Side-chain size and fit in a minibinder for a carboxymuconolactone decarboxylase-like protein

A lysine stood out on the target, offering a positive charge at the edge of a largely hydrophobic helical surface. The target was a carboxymuconolactone decarboxylase-like domain-containing protein from Pseudomonadota, and its partner was a 93-residue helical minibinder. All structures and binding outcomes here were computed, not measured.

Target sequence: MKQENAGNADHVAAGQRELDTVYHPAHAAWLRQLKSFCPDYFSIIEEFGLGNLWQRPLLSAREKELIVFSTLITQGDAEIQIRQHVHTGLKRGMRVEEMLECVILLAVYIGVPRTLTAIHIIKSELESMQ

Starting binder: SDEDEAIAEAFEDLLDAMDEAIKEFKKAKKEFGFDEEDSDVDKLAARVANAIIDLAEDFRDYFQNILDAGGPSEEQLQFAESFFRRFFFGEAS

Predicted structure:
């Protein structure tokens, strides 16, 4: 049975909706520049990530944000993505206090330098949104 | 013994390194502006940074207590070295 692309249009539409409604416009624009530069990578983000995985129902959007946000901080080199997820986290029901609680919890797992830097990035992004 | 003395000396050097790391954390806190609390976001950031630095000081004091109690053992030194690399220095391994 050939069902290729039966769900792809639905996932693309859902991914577009996420970029239009959850992301800060500047961050969505930055991601959309990838479409012309590296369209396969953009499809991974929009169709597979935002349109498929982020639509799976068992974990709420907020629970997914807690996982992703903590993962990005752990990487230590994902400043752009942390800044994007300050905004999407708020849109998906994450509170600033919860973002910072992730940082506190992570300190014993990933150390002080990365977590102090994460506080700086979070604070800096929140200030830029004012 | 010579082994015991070397273990204690290495442990004392490690405590000094923790003190220097804590000084650097406080310096970073100041440079990032966490000490100036003009907004609710500033206040939250300052509280979180203070909580993390306080935790580092609590761990440093824990290790000082091992030394004060007549330690460390070799196992305690190995644990402290590993903990310093991960928590104070931020090494992934």
């Amino acid at each position: 049975m050939k069902q290729e692309n039966a769900g792809n249009a639905d996932h693309v539409a859902a991914g577009q909706r996420e970029l239009d409604t959850v992301y800060h416009p500047a961050h969505a624009a930055w991601l959309r520049q990838l479409k012309s530069f590296c369209p396969d990578y953009f499809s991974i983000i929009e169709e597979f990530g935002l349109g498929n995985l982020w639509q799976r129902p068992l974990l709420s959007a907020r629970e997914k944000e807690l996982i992703v946000f903590s993962t990005l901080i752990t990487q230590g080199d994902a400043e752009i993505q942390i800044r994007q997820h300050v905004h999407t986290g708020l849109k998906r029901g994450m509170r600033v206090e919860e973002m910072l609680e992730c940082v506190i919890l992570l300190a014993v797992y990933i150390g002080v330098p990365r977590t102090l830097t994460a506080i700086h990035i979070i604070k800096s992004e929140l200030e830029s949104m004012q | 013994s010579d082994e015991d003395e070397a273990i204690a000396e290495a442990f004392e050097d490690l405590l000094d390194a923790m003190d220097e790391a804590i000084k650097e954390f406080k310096k970073a806190k100041k440079e990032f502006g966490f000490d100036e609390e003009d907004s609710d976001v500033d206040k939250l950031a300052a509280r979180v940074a203070n909580a993390i630095i306080d935790l580092a000081e609590d761990f440093r004091d824990y290790f000082q207590n091992i030394l004060d109690a007549g330690g460390p053992s070799e196992e305690q030194l190995q644990f402290a070295e590993s903990f310093f690399r991960r928590f104070f220095f931020g090494e992934a391994s």

The binder's second helix laid V48 and I52 against the hydrophobic surface, while its D42 formed a salt bridge with that lysine, target K123. Binder F25, F32, F34 and F87 packed around them. Each mutant was compared with its parent, the best design up to that point.

The mutant combining F32L and A45L was predicted to bind worse than the parent. Binder F32 had rested on target H120, and A45 had only grazed target L100, I119 and K123. The mutant could not be placed reliably on the target, so no new contacts were available to explain the loss.

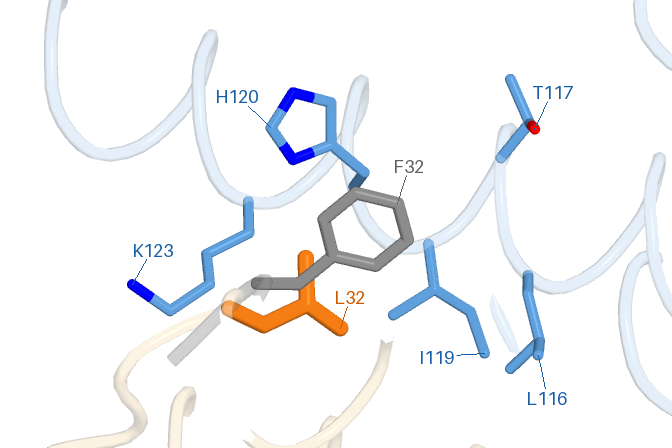
F32L, with the old side chain in gray, the new in orange, and target L116, T117, I119, H120 and K123 in blue. Throughout, dashed lines are the polar contacts of just the one model drawn; the text follows the consensus of the predictions, so the two can differ.

For F34L, the computed verdict was favorable, and this mutant became the parent. The loop phenylalanine had touched target I119, H120 and K123, whereas leucine kept only I119. Target K123 now made a hydrogen bond to the backbone of binder G33 and a salt bridge with binder E36. The smaller side chain may have let the loop engage the lysine, outweighing some packing lost elsewhere.

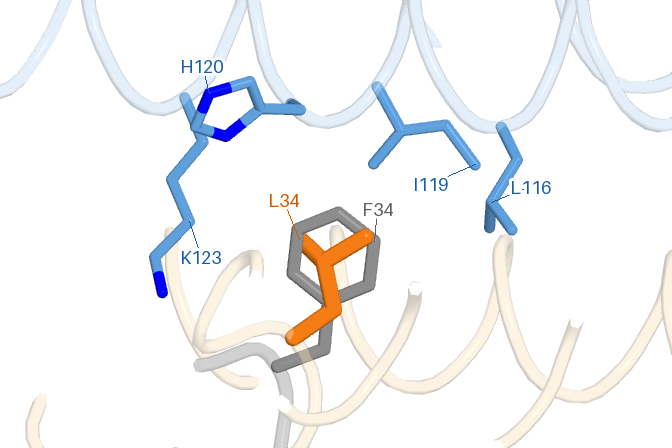
F34L beside target L116, I119, H120 and K123.

The binder bearing R86Q was predicted to stick about as well as the parent, which was retained. On the third helix, arginine had brushed target I110 and G111, while glutamine hydrogen-bonded to the backbone of target Y109. Such a bond can simply replace one to water, which might explain the lack of gain.

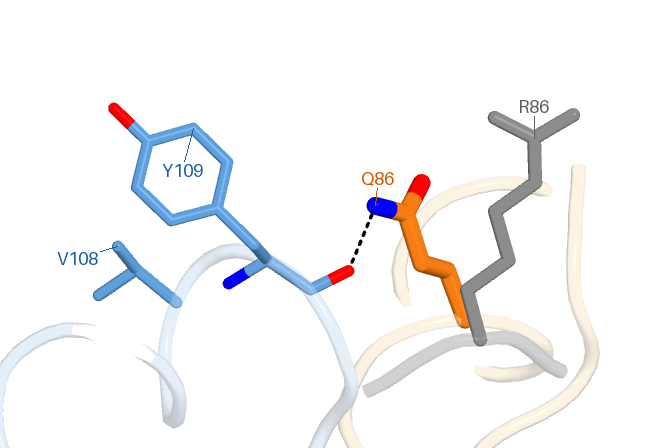
R86Q beside target V108 and Y109.

Together, F89L and A92P made for a better binder in the model, and both were carried forward. Position 89 skimmed target P113 before and after, and proline gave up alanine's faint contact with target R114. Binder R86 gained a hydrogen bond to the backbone of target V108. Proline may have stiffened the tail, but the contacts gave no clear explanation, and neither substitution was tested alone.

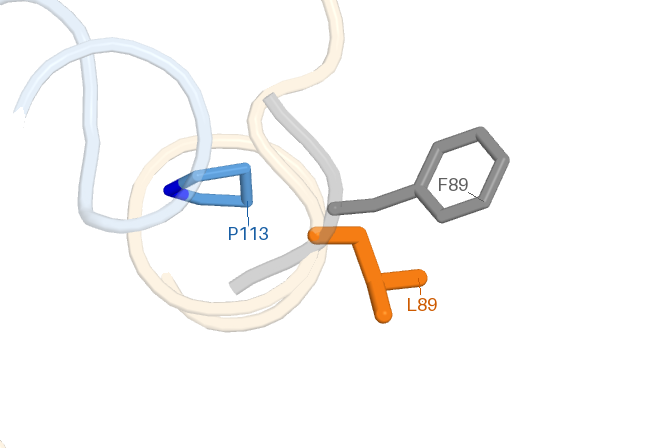
F89L beside target P113.

With F32Q and A49Y, binding was expected to be weaker than the parent's, and the pair was dropped. Glutamine hydrogen-bonded to target H120 but lost the ring's packing on target L116 and T117. Tyrosine, on the second helix, pressed against target L116 and I119, which alanine had hardly reached. Meanwhile binder G33 and E36 let go of target K123, so either the missing ring or the added bulk could have unsettled the loop.

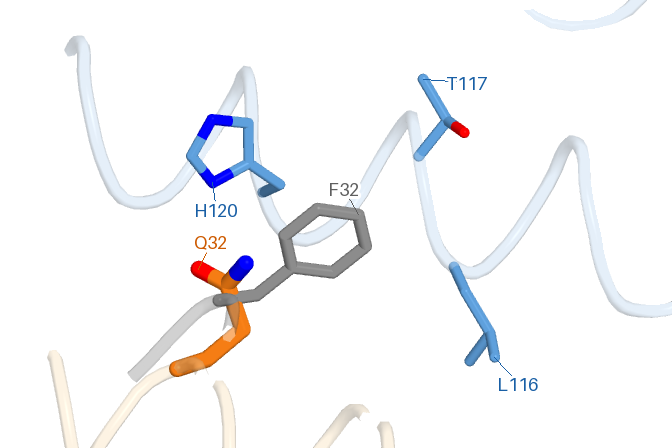
F32Q beside target L116, T117 and H120.

When the binder carried E36D, its predicted affinity held steady, and the parent stayed. The shorter loop residue lost the salt bridge with target K123 but also drew away from the like charge of target E127. The lost attraction and relieved repulsion may have roughly cancelled.

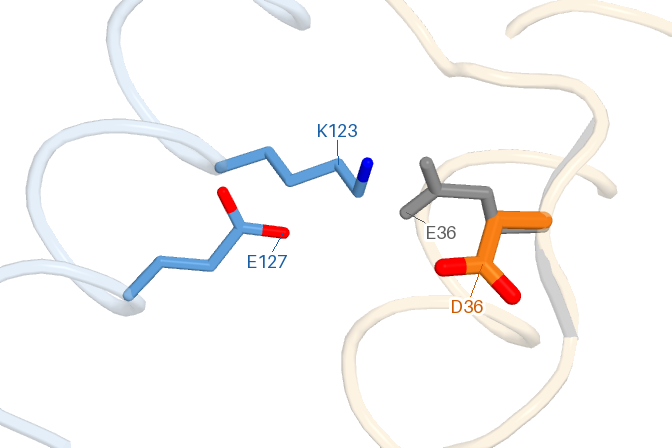
E36D beside target K123 and E127.

The I52F mutant was modelled as binding worse and was set aside. Isoleucine had sat on target A107 and V112, and the ring additionally reached target V103, I104, T115, L116 and I119. However, binder L44 lost target V96, and binder R86 and F87 lost their hold on target V108. The larger residue plausibly propped the surfaces apart.

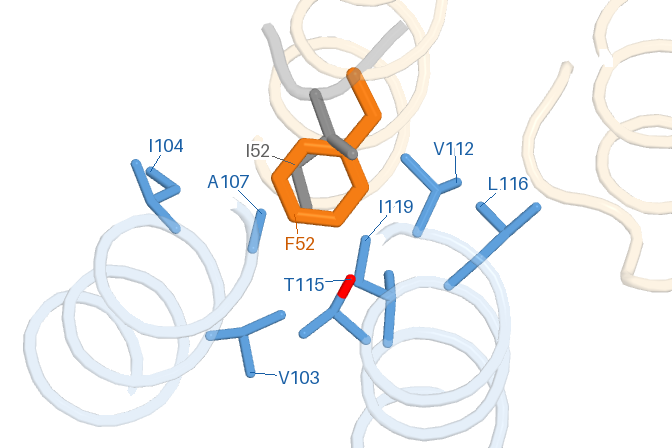
I52F among target V103, I104, A107, V112, T115, L116 and I119.

For L55V with F87N, the predicted verdict was unfavorable, leaving the parent in place. Position 55 scarcely met target V108 in either form. On the third helix, asparagine kept the backbone hydrogen bond to target V112, but traded the ring's packing on target A107, V108 and V112 for packing and a hydrogen bond at target G111. Lost hydrophobic burial seemed a likely cause, though the substitutions were not separated.

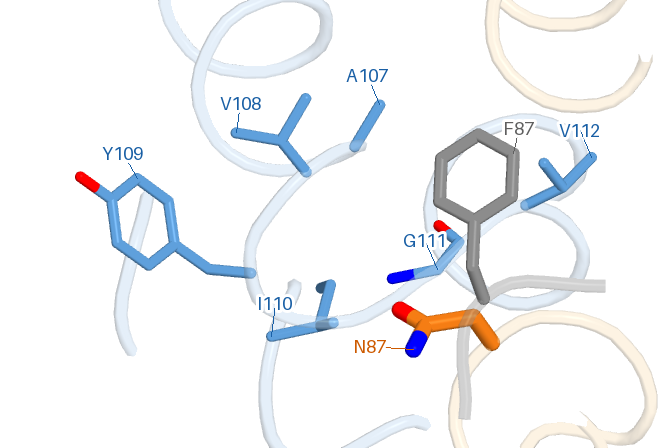
F87N beside target A107, V108, G111 and V112.

The binder bearing R86E and L89Y was predicted to stick less well than the parent and was not kept. Glutamate could not donate arginine's hydrogen bond to the backbone of target V108, and tyrosine, like leucine, only brushed target P113. The loss could have reflected the missing bond, the reversed charge or the return of a ring at 89.

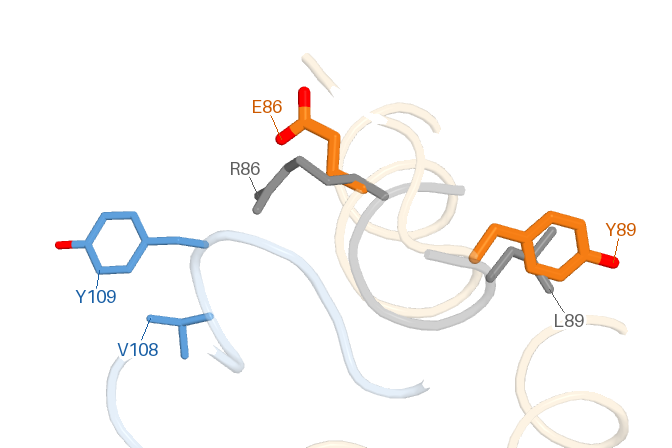
R86E and L89Y, shown with target V108 and Y109.

V48A made for a better predicted binder and gave the new parent. Alanine touched the same target residues as valine, namely L100, I104 and I119. Binder A51 gained packing on target I104, while binder L44 lost target L100. Trimming the side chain probably let the second helix settle closer, and alanine's greater preference for helices may also have helped.

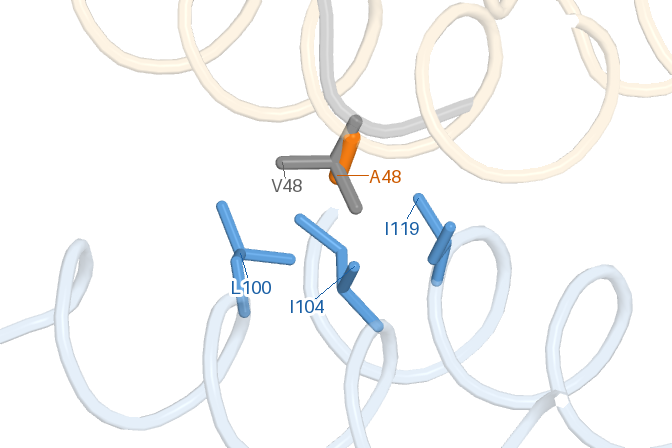
V48A beside target L100, I104 and I119.

For A45W, binding was expected to be far weaker than the parent's, so alanine stayed. It had packed on target K123 from the second helix, whereas tryptophan spread across target V96, L100, I122, K123 and L126. The bonds from binder G33 and E36 to the lysine disappeared, suggesting that the bulky ring disrupted a polar arrangement worth more than the added packing.

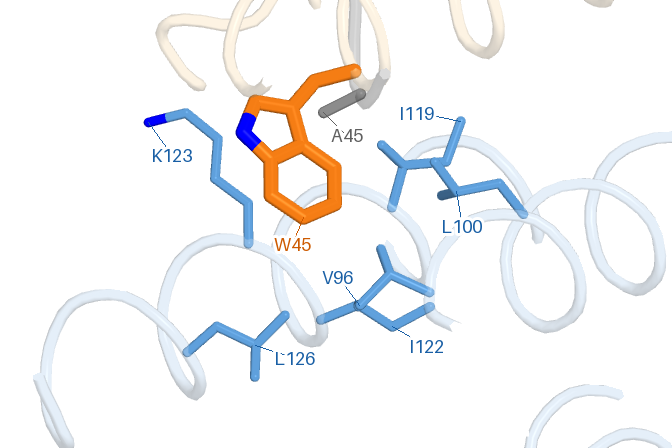
A45W among target V96, L100, I122, K123 and L126.

When the binder carried F59Y and G90D, its computed affinity fell, and neither was retained. Tyrosine loosened the second helix's packing on target V108. In the tail, aspartate replaced glycine's backbone hydrogen bond to target R114 with a salt bridge and packed on target P113 and R114. A hydroxyl near a nonpolar surface, or the loss of glycine's flexibility, may have cost more than the charge pair returned.

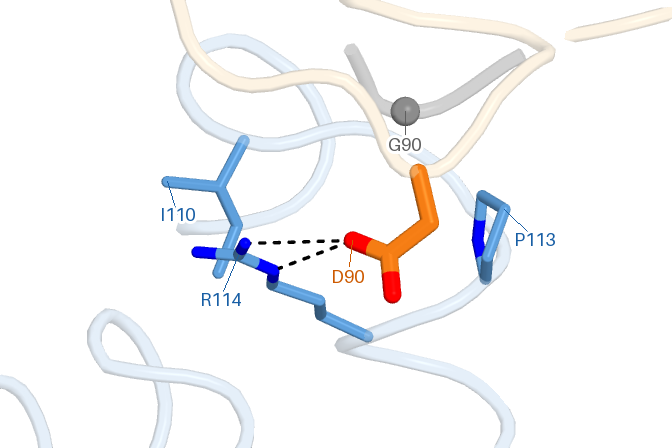
G90D beside target I110, P113 and R114.

Tried on the parent that now held A48, I52F was predicted to bind far worse and was again dropped. The ring kept isoleucine's contacts with target I104, A107, V112 and T115 and added target V103, L116 and I119. No lost contact explained the result, although a more closely seated helix might have had even less room for a ring.

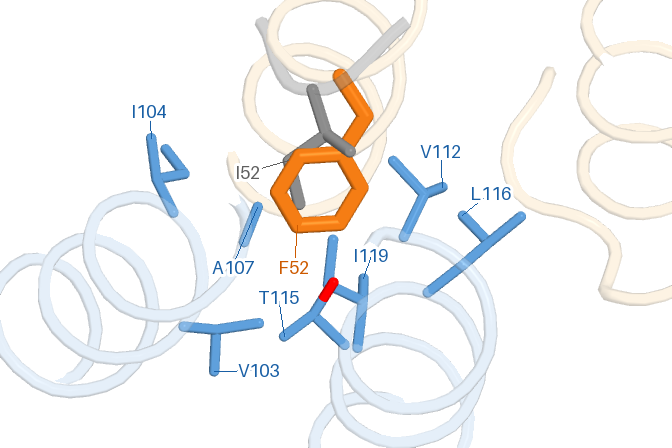
I52F among target V103, I104, A107, V112, T115, L116 and I119.

For G33Y, the modelled verdict was neutral, and glycine remained. Both residues hydrogen-bonded to target K123 through the loop backbone, which probably explained why adding a large side chain mattered so little.

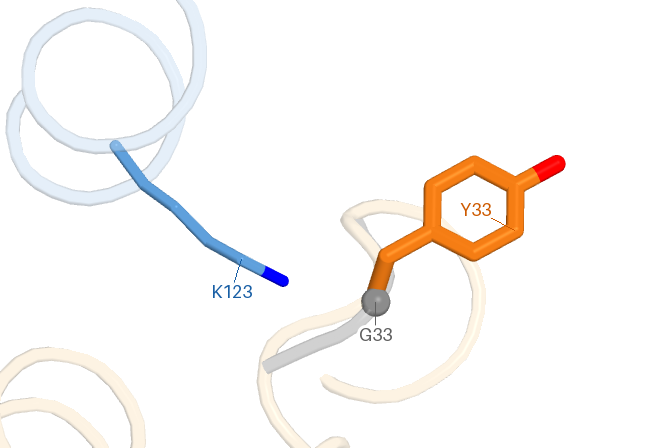
G33Y beside target K123.

The binder bearing F25Q and F32Y was predicted to stick about as well as the parent and did not replace it. On the first helix, glutamine kept the contact with target V112 and added target L116. Tyrosine preserved the ring's packing on target L116, T117 and H120 and hydrogen-bonded to T117. Both substitutions seemed tolerated, though opposing effects could have cancelled.

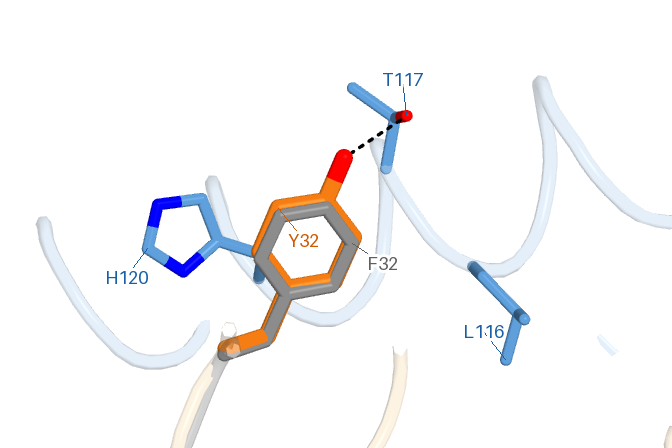
F32Y beside target L116, T117 and H120.

F32H with A48V made for a far worse binder in the model, and the parent stood. Histidine packed on target H120 and made a backbone hydrogen bond to it, but lost target L116 and T117. Valine kept alanine's partners, while binder A51 lost target I104. Since A48V undid an earlier gain, it likely explained part of the fall, and the size of the drop suggested that histidine added to it.

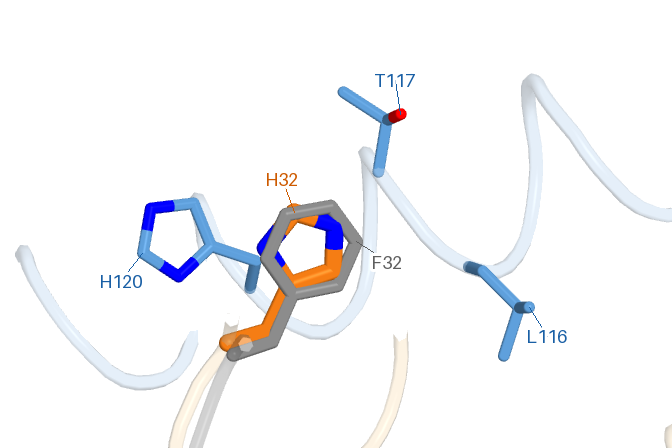
F32H beside target L116, T117 and H120.

The best design overall carried F34L, V48A, F89L and A92P. It was predicted to bind far better than the start, with a confidently modelled interface.

Final binder: SDEDEAIAEAFEDLLDAMDEAIKEFKKAKKEFGLDEEDSDVDKLAARAANAIIDLAEDFRDYFQNILDAGGPSEEQLQFAESFFRRFFLGEPS

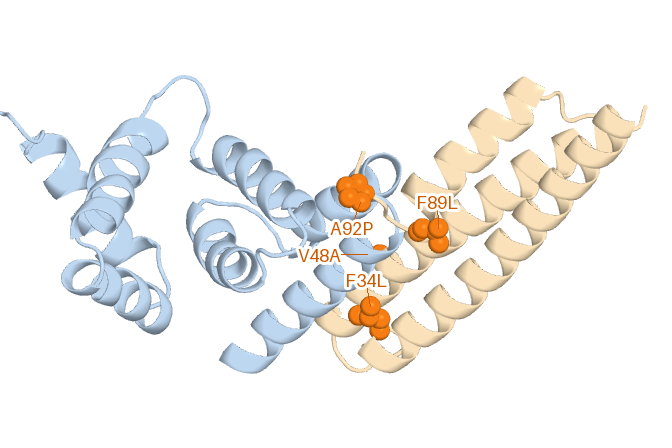
The whole final complex, with the target in pale blue, the binder in pale orange and the side chains that differ from the start as orange spheres.

The predictions favored a second helix that lay close against target L100, I104, A107 and I119, with alanine at binder 45 and 48 and isoleucine at 52. Around target K123 they favored leucine at binder 34, accompanied by a backbone hydrogen bond from 33 and salt bridges from D42 and E36, the latter apparently dispensable. The better designs kept phenylalanine or tyrosine at binder 32 over target L116, T117 and H120, and phenylalanines at 59 and 87 against target V108, although that evidence came from paired substitutions, as did the support for binder L89 and P92. The clearest things to avoid were tryptophan at binder 45 and phenylalanine at 52, which touched more of the target yet lowered the predicted affinity.